# Tuning a nanobody against bacterial thioredoxin

The target was a bacterial thioredoxin, a small protein that reduces disulfide bonds in other proteins. The site lay across two short helical stretches and the loops beside them, a surface that mixes polar and hydrophobic side chains.

Target sequence: MEVNESNFKEFTGEKDRLVVLDFWAEWCGPCRMLAPVLEEIGTEYPEVAFGKVNVDEEAGLAQMFGIVSIPTLVFMKNGKIIKKSVGYLDADGLRAVLDGLI

Starting nanobody: EVQLQASGGGLVQPGGSLRLSCAASGITVSKYYMSWYRQAPGKQREVVATILKLGTTLYQDSVEGRFTISRDMAKNTVYLQMNSLKPEDTAVYFCNALGSGRGRGRYWGQGTQVTVSS

Modelled complex:
Amino acid sequence: MEVNESNFKEFTGEKDRLVVLDFWAEWCGPCRMLAPVLEEIGTEYPEVAFGKVNVDEEAGLAQMFGIVSIPTLVFMKNGKIIKKSVGYLDADGLRAVLDGLI
Amino acid sequence: EVQLQASGGGLVQPGGSLRLSCAASGITVSKYYMSWYRQAPGKQREVVATILKLGTTLYQDSVEGRFTISRDMAKNTVYLQMNSLKPEDTAVYFCNALGSGRGRGRYWGQGTQVTVSS
Repeated sequence: MEVNESNFKEFTGEKDRLVVLDFWAEWCGPCRMLAPVLEEIGTEYPEVAFGKVNVDEEAGLAQMFGIVSIPTLVFMKNGKIIKKSVGYLDADGLRAVLDGLI
Repeated sequence: EVQLQASGGGLVQPGGSLRLSCAASGITVSKYYMSWYRQAPGKQREVVATILKLGTTLYQDSVEGRFTISRDMAKNTVYLQMNSLKPEDTAVYFCNALGSGRGRGRYWGQGTQVTVSS
């Protein structure tokens, strides 16, 4: 789901739900490789909310989350960051991270 | 010419309050991501609070509930209300404007010192 200023607080504000934000850009090759991984994993973890934030369109959100390189996955619960994962992550790696957080 | 004039710093006791102001010219504050950063001695500059273009406010965890960012469109000014100040809030505070798209950049105000000491 595309996340922007208009829907950010609603998307990330659900109590006790794990939220994963994918910070990406069109020019980022590894970001494009991560997209199908997130789609596949999203079907396996329906209780987890997956959103994507385009850093070229949402520079304010990227700045506030301290995003210095992309792709970066930010894992949140109850409005707080609980983990950041910088760089490409394959499906097995993402499953391992999510299993440790749910 | 873009100018960000930060003011309102000072010396205050723990538990006290200060209000920082950032008067902008050359830009309209509602068209920029307006932020307050701070830099403590020996540390990297860090974002403390941001007000996004539509007015959404975001805060660093350590200040949420104590600090409030706001803006006054008529005065083209951004504020940081700092309550329940702690010694760890001691830093130079900077106002920042960040644009997106072609021809827009990042602008910084001069720092204003905030010192929280008994």

All the structures and outcomes here, whether up, down or level, were computed rather than measured. Residues are numbered sequentially along each chain, not by an antibody scheme.

In the starting model, the nanobody's CDR2 loop ran past target E5 and K9, making a series of backbone hydrogen bonds. Binder Y33, in CDR1, lay against target A59 and G60, while binder S35, Y37 and R106 hydrogen-bonded to target Q63. Each round made one or two swaps in the template, meaning the best design so far, and was compared with it.

Round 1. The binder with G99R was predicted to match the template. Neither the glycine nor the arginine at this CDR3 position made steady contact with the target, so the added charge had no apparent partner. The swap was not kept.

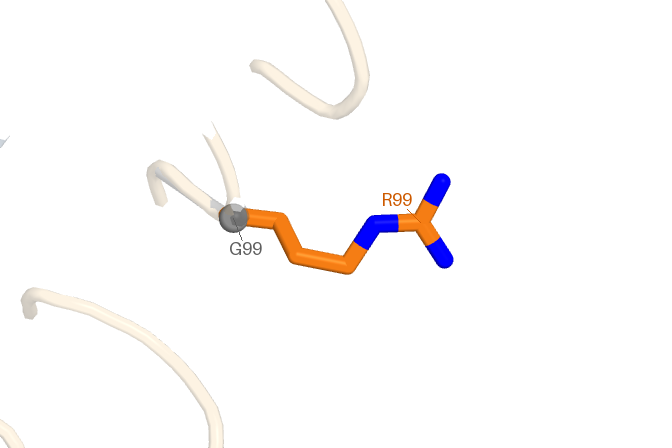
G99R, with no target residue near enough to draw; close-ups show the old side chain in gray, the new one in orange and target residues in blue. Throughout, dashed lines are the polar contacts of just the one model drawn; a bond that most other predictions lack is treated as absent in the text.

Round 2. The G55Y variant's predicted affinity sank below the template's. Binder G55, in CDR2, had hydrogen-bonded to target E5 through its backbone, and the variant could not be placed reliably on the target. Glycine allows tight turns that other residues resist, so tyrosine may have strained the loop.

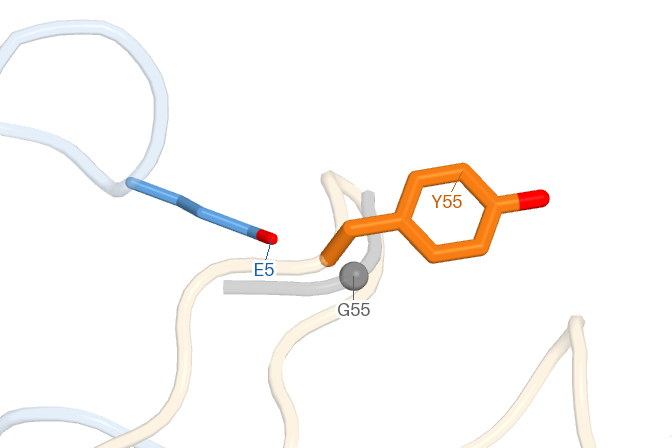
G55Y near target E5, with the variant laid onto the template's pose.

Round 3. The L52Y and L58M pair seemed to hurt modelled binding. In CDR2, L52 had rested against target E5, G60 and L61, and L58 against target F8 and M64. The variant's pose was uncertain. A bulky ring or a more flexible chain could have disturbed that fit, but the two effects could not be separated.

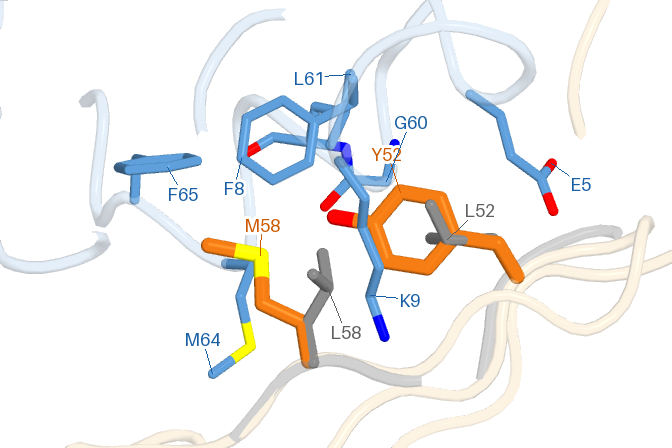
L52Y and L58M laid onto the template's pose, among target E5, F8, G60, L61 and M64.

Round 4. The computed call for L52P with S100H was a loss. Binder S100, in CDR3, had no steady contact to give up, whereas L52 had three target neighbors, and no dependable pose emerged. Proline might have distorted CDR2, though the histidine could also have contributed.

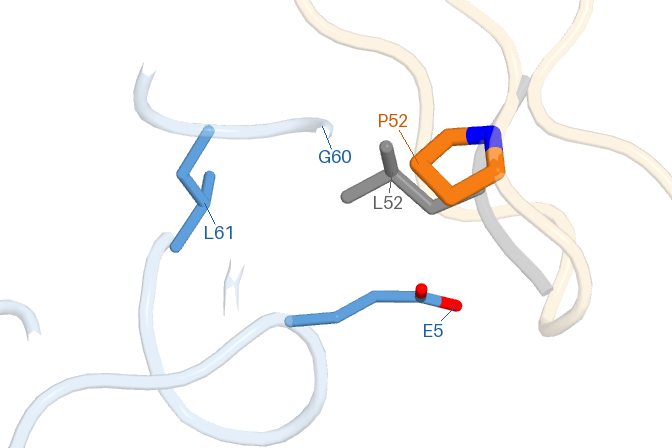
L52P beside target E5, G60 and L61.

Round 5. When it came to K53R, predicted binding got worse. Binder K53, in CDR2, had bonded to target E5 through its backbone, which arginine could in principle do too. Yet the variant had no trustworthy pose, and the contacts did not explain why so conservative a swap cost anything.

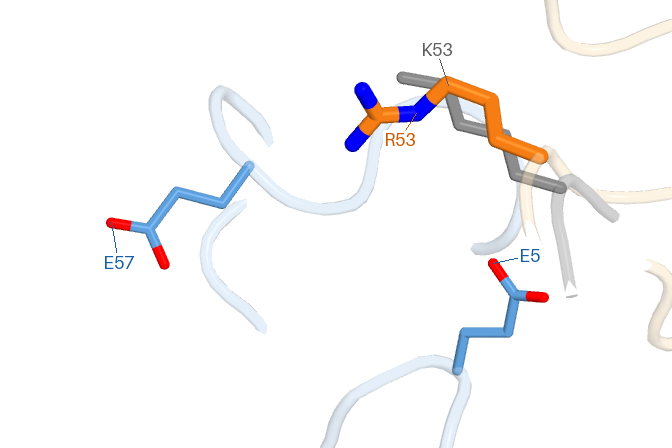
K53R with target E5 and E57.

Round 6. The binder with S35R underperformed the template in the predictions. The small CDR1 serine had hydrogen-bonded to target Q63, and with arginine the model could not settle on a placement. Several binder residues already surrounded that glutamine, probably leaving little room for a long, charged chain.

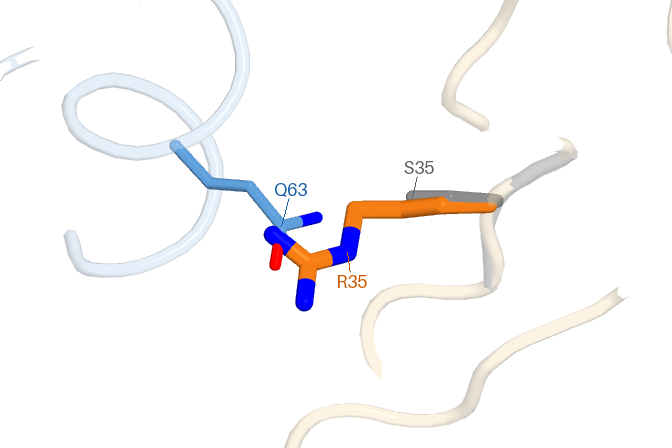
S35R near target Q63, with the variant laid onto the template's pose.

Round 7. With G101F and R102V, predicted affinity rose far above the template's. Neither original CDR3 residue had held a steady contact. Now F101 nestled among target V55, A62, I67 and I70, and V102 leaned on target W27. Covering this hydrophobic patch likely drove the gain, though neither swap was tested alone. The pair became part of the template.

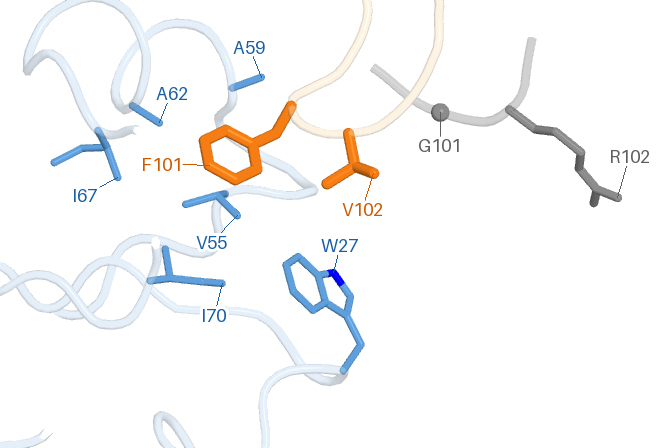
G101F and R102V with target W27, V55, A62, I67 and I70, the old binder laid onto the new pose.

Round 8. The Y33R change seemed to hurt modelled binding badly. The CDR1 tyrosine had covered target A59 and G60 while hydrogen-bonding to the backbone of target E57. The variant had no reliable pose. Small helix residues offer a flat surface that suits a ring, and a flexible arginine was probably a poor substitute.

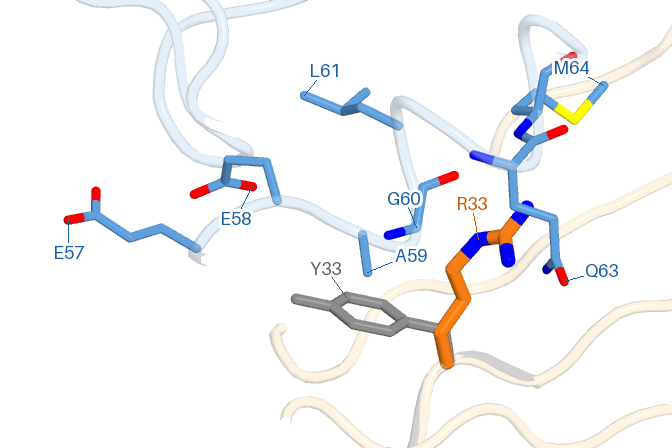
Y33R laid onto the template's pose, near target E57, A59 and G60.

Round 9. The computed call for F101Y was a large loss. The tyrosine still met target V55, A62 and I67, but touched A59 in place of I70. Its hydroxyl found no hydrogen bond to the target, so the cost may have come from pushing an unpaired polar group into a greasy patch.

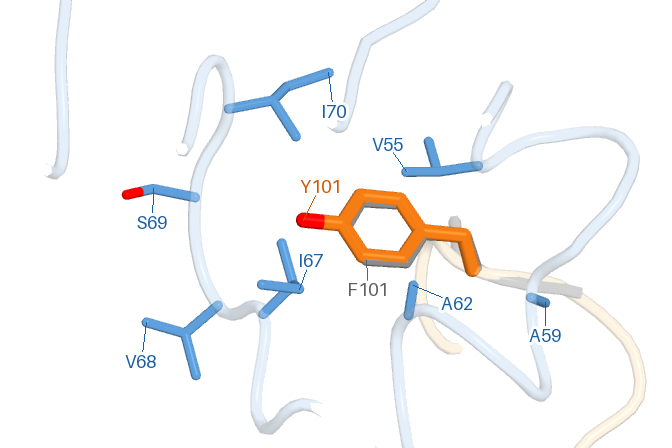
F101Y among target V55, A59, A62, I67 and I70.

Round 10. With K53L and G99R together, predicted binding got better. Binder L53 kept the backbone bond to target E5, R99 merely grazed target A59, and binder N96 gained a hydrogen bond to target Q63. G99R had been neutral alone, which hinted at the leucine, but that test used an earlier template. Both swaps were carried forward.

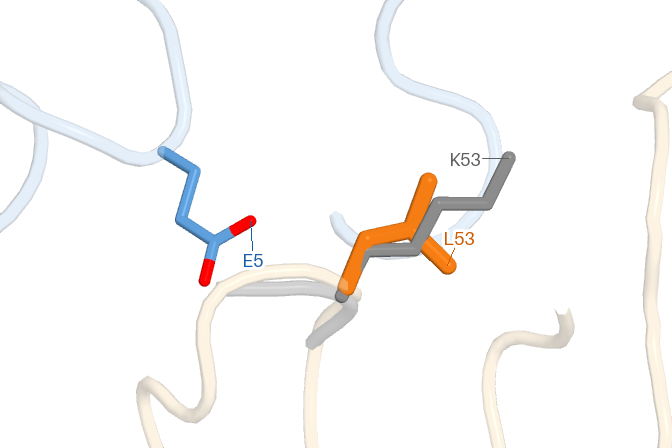
K53L beside target E5.

Round 11. The binder with G55K and N96Y was predicted to underperform the template. K55 preserved the backbone bond to target E5 but added no salt bridge. In CDR3, Y96 pressed against target Q63 where the asparagine had hydrogen-bonded to it. Losing that bond, losing glycine's flexibility, or both could have been responsible.

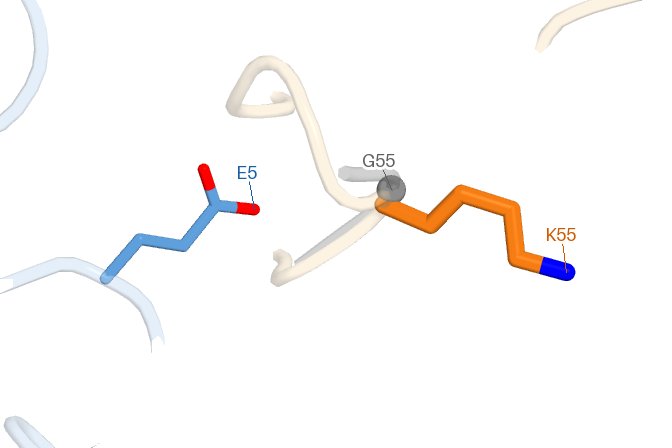
G55K beside target E5.

Round 12. Predicted affinity for the S35E and Y59N variant sank far below the template's, and its pose was unresolved. Binder S35 had bonded to target Q63, while Y59, in CDR2, had only brushed target M64. Crowding a charge against the glutamine was a plausible cause, as in round 6, although Y59N could not be ruled out.

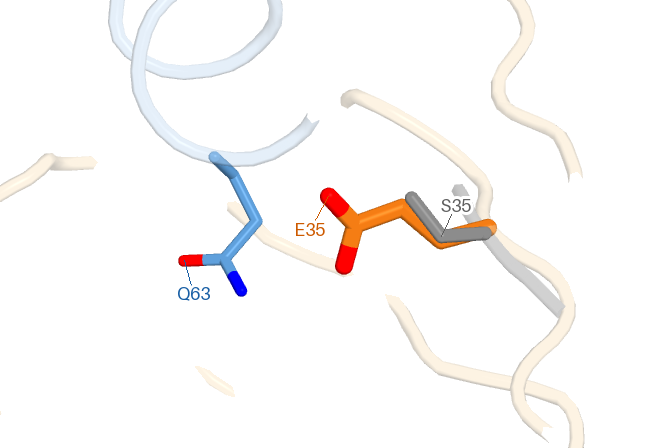
S35E beside target Q63.

Round 13. Combining S35R with S100R seemed to hurt modelled binding severely. Binder R100 only skimmed target A59, as the serine had. R35 lay against target Q63 without the serine's hydrogen bond, and binder Y37's packing and N96's bond to that glutamine both disappeared. This fitted the crowding suspected when S35R was tried alone, though R100 may have added to the loss.

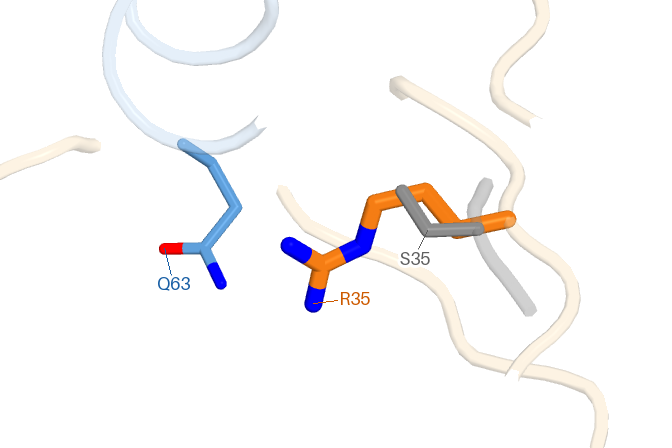
S35R beside target Q63.

Round 14. The computed call for L53N with F101I was a heavy loss. Binder L53 had made its backbone bond to target E5, and F101 had covered target V55, A62 and I67. The variant could not be positioned with any certainty. Isoleucine is hydrophobic but may lack the ring's reach, and the asparagine's share of the loss was unknown.

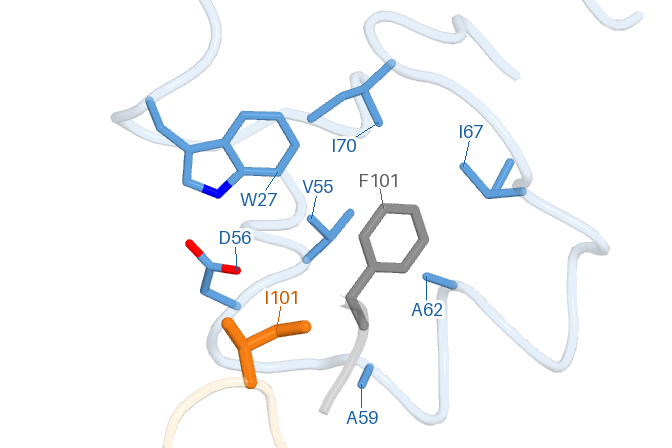
F101I laid onto the template's pose, near target W27, V55, A62 and I67.

Round 15. When it came to T50M, predicted binding improved. The CDR2 threonine had only just reached target G60, Q63 and M64, whereas methionine settled against all three, apparently filling a gap along the helix. Elsewhere, binder framework residue D61 met target K80, and binder R106 regained its starting hydrogen bond to target Q63. T50M joined the template.

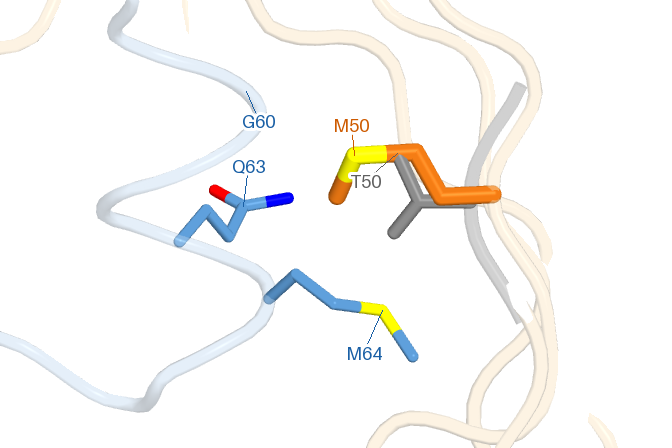
T50M against target G60, Q63 and M64.

Round 16. The binder with F101P fell far short of the template in the predictions. Where phenylalanine had sat firmly against target V55, A62 and I67, proline only brushed V55, D56 and A59. Binder V102 also lost target W27, and binder Y33 lost its bond to the target E57 backbone. Proline probably left the patch uncovered and reshaped the loop.

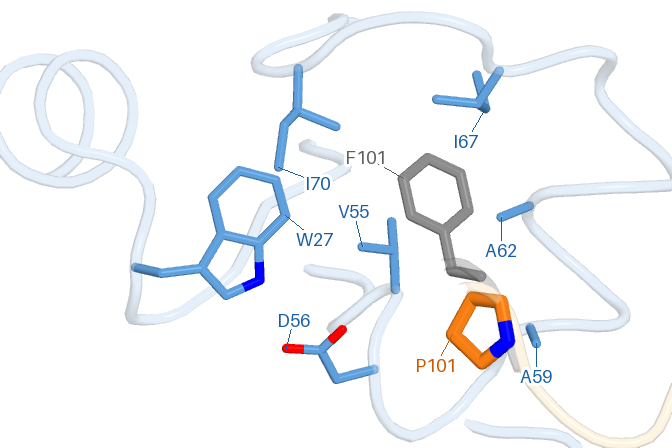
F101P near target W27, V55, D56, A59, A62 and I67.

Round 17. The L54T variant's predicted affinity dropped far below the template's. The CDR2 threonine kept leucine's contacts with target E5 and even added a hydrogen bond. However, binder G55 and T56 lost their backbone bonds to E5, and binder L52 came away from target L61. One new bond seemed to come at the expense of the loop's wider fit.

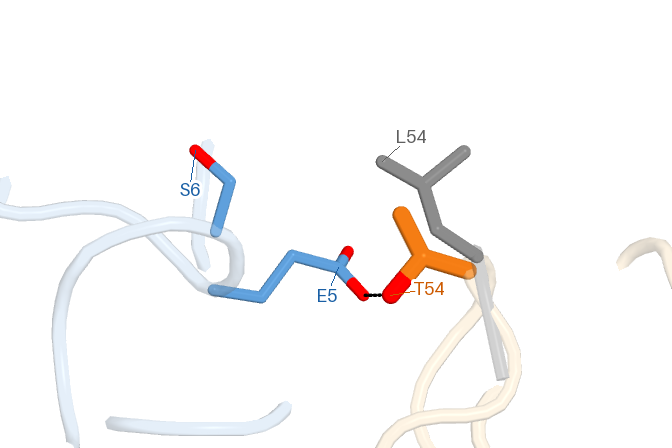
L54T with target E5 and S6.

Round 18. The F101W change seemed to do little to modelled binding. Tryptophan kept phenylalanine's contacts, spread to target W27, A59, V68, S69 and I70, and hydrogen-bonded to the backbone of target I67. Unlike the tyrosine, its polar group had a partner, which may explain why it was tolerated. The contacts did not show why the broader coverage brought no gain, and F101 stayed.

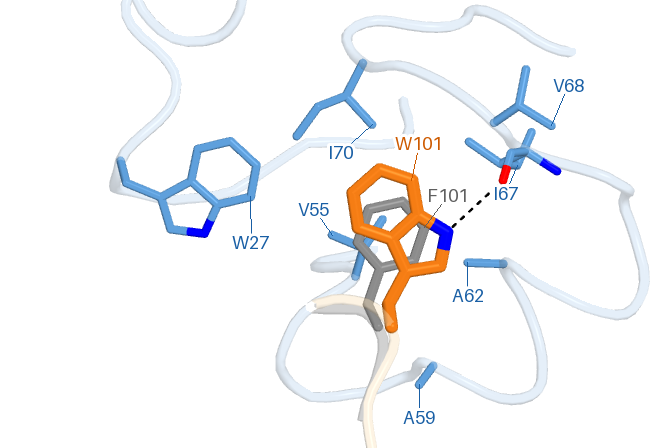
F101W among target W27, V55, A59, A62, I67, V68 and I70.

Round 19. The computed call for M50N was a loss. Asparagine still touched target M64, but traded methionine's other packing for hydrogen bonds to the target G60 backbone and Q63. Binder R106 lost its own bond to Q63. Taken with the original threonine, this suggested that the spot rewarded nonpolar bulk more than polar groups.

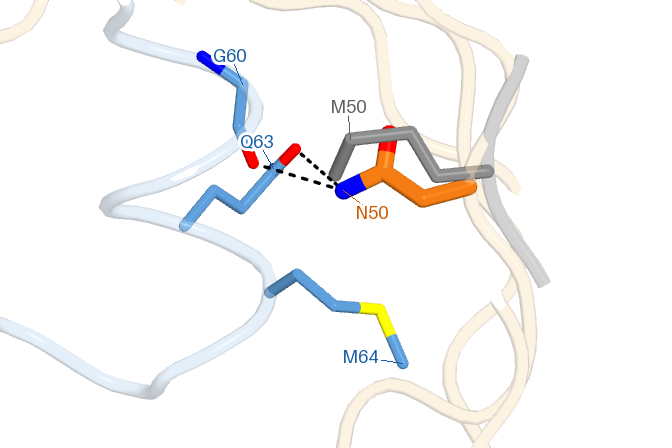
M50N against target G60, Q63 and M64.

The best design was the one from round 15, carrying T50M, K53L, G99R, G101F and R102V. It had a confidently modelled interface and was predicted to bind far better than the starting nanobody.

Final nanobody: EVQLQASGGGLVQPGGSLRLSCAASGITVSKYYMSWYRQAPGKQREVVAMILLLGTTLYQDSVEGRFTISRDMAKNTVYLQMNSLKPEDTAVYFCNALRSFVGRGRYWGQGTQVTVSS

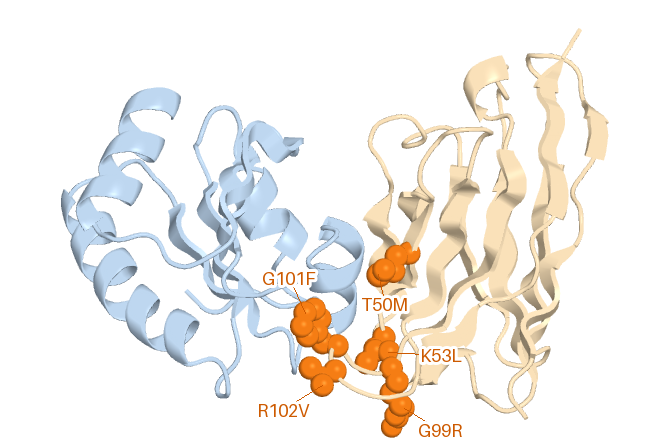
The final complex, with the target in pale blue, the binder in pale orange and side chains that differ from the start as orange spheres.

So what did this target want? The predictions favored a large aromatic at binder position 101, covering target V55, A62 and I67, with valine at 102 beside target W27. Phenylalanine and tryptophan did about equally well at 101, while tyrosine and proline fared much worse.

Along the target helix from A59 to M64, they favored tyrosine at binder position 33 and the long, nonpolar methionine at 50. Target Q63 was best served by a hydrogen-bonding cluster of binder S35, Y37, N96 and R106, and every variant with a long, charged residue at 35 lost ground.

At target E5 and K9, the predictions favored preserving CDR2's backbone hydrogen bonds, with leucine at 54 and glycine at 55. The best design also had leucines at 52, 53 and 58, though their individual roles were less certain. Above all, the models argued against adding a hydrogen bond at the cost of nonpolar packing or of the bonds that neighboring residues already made.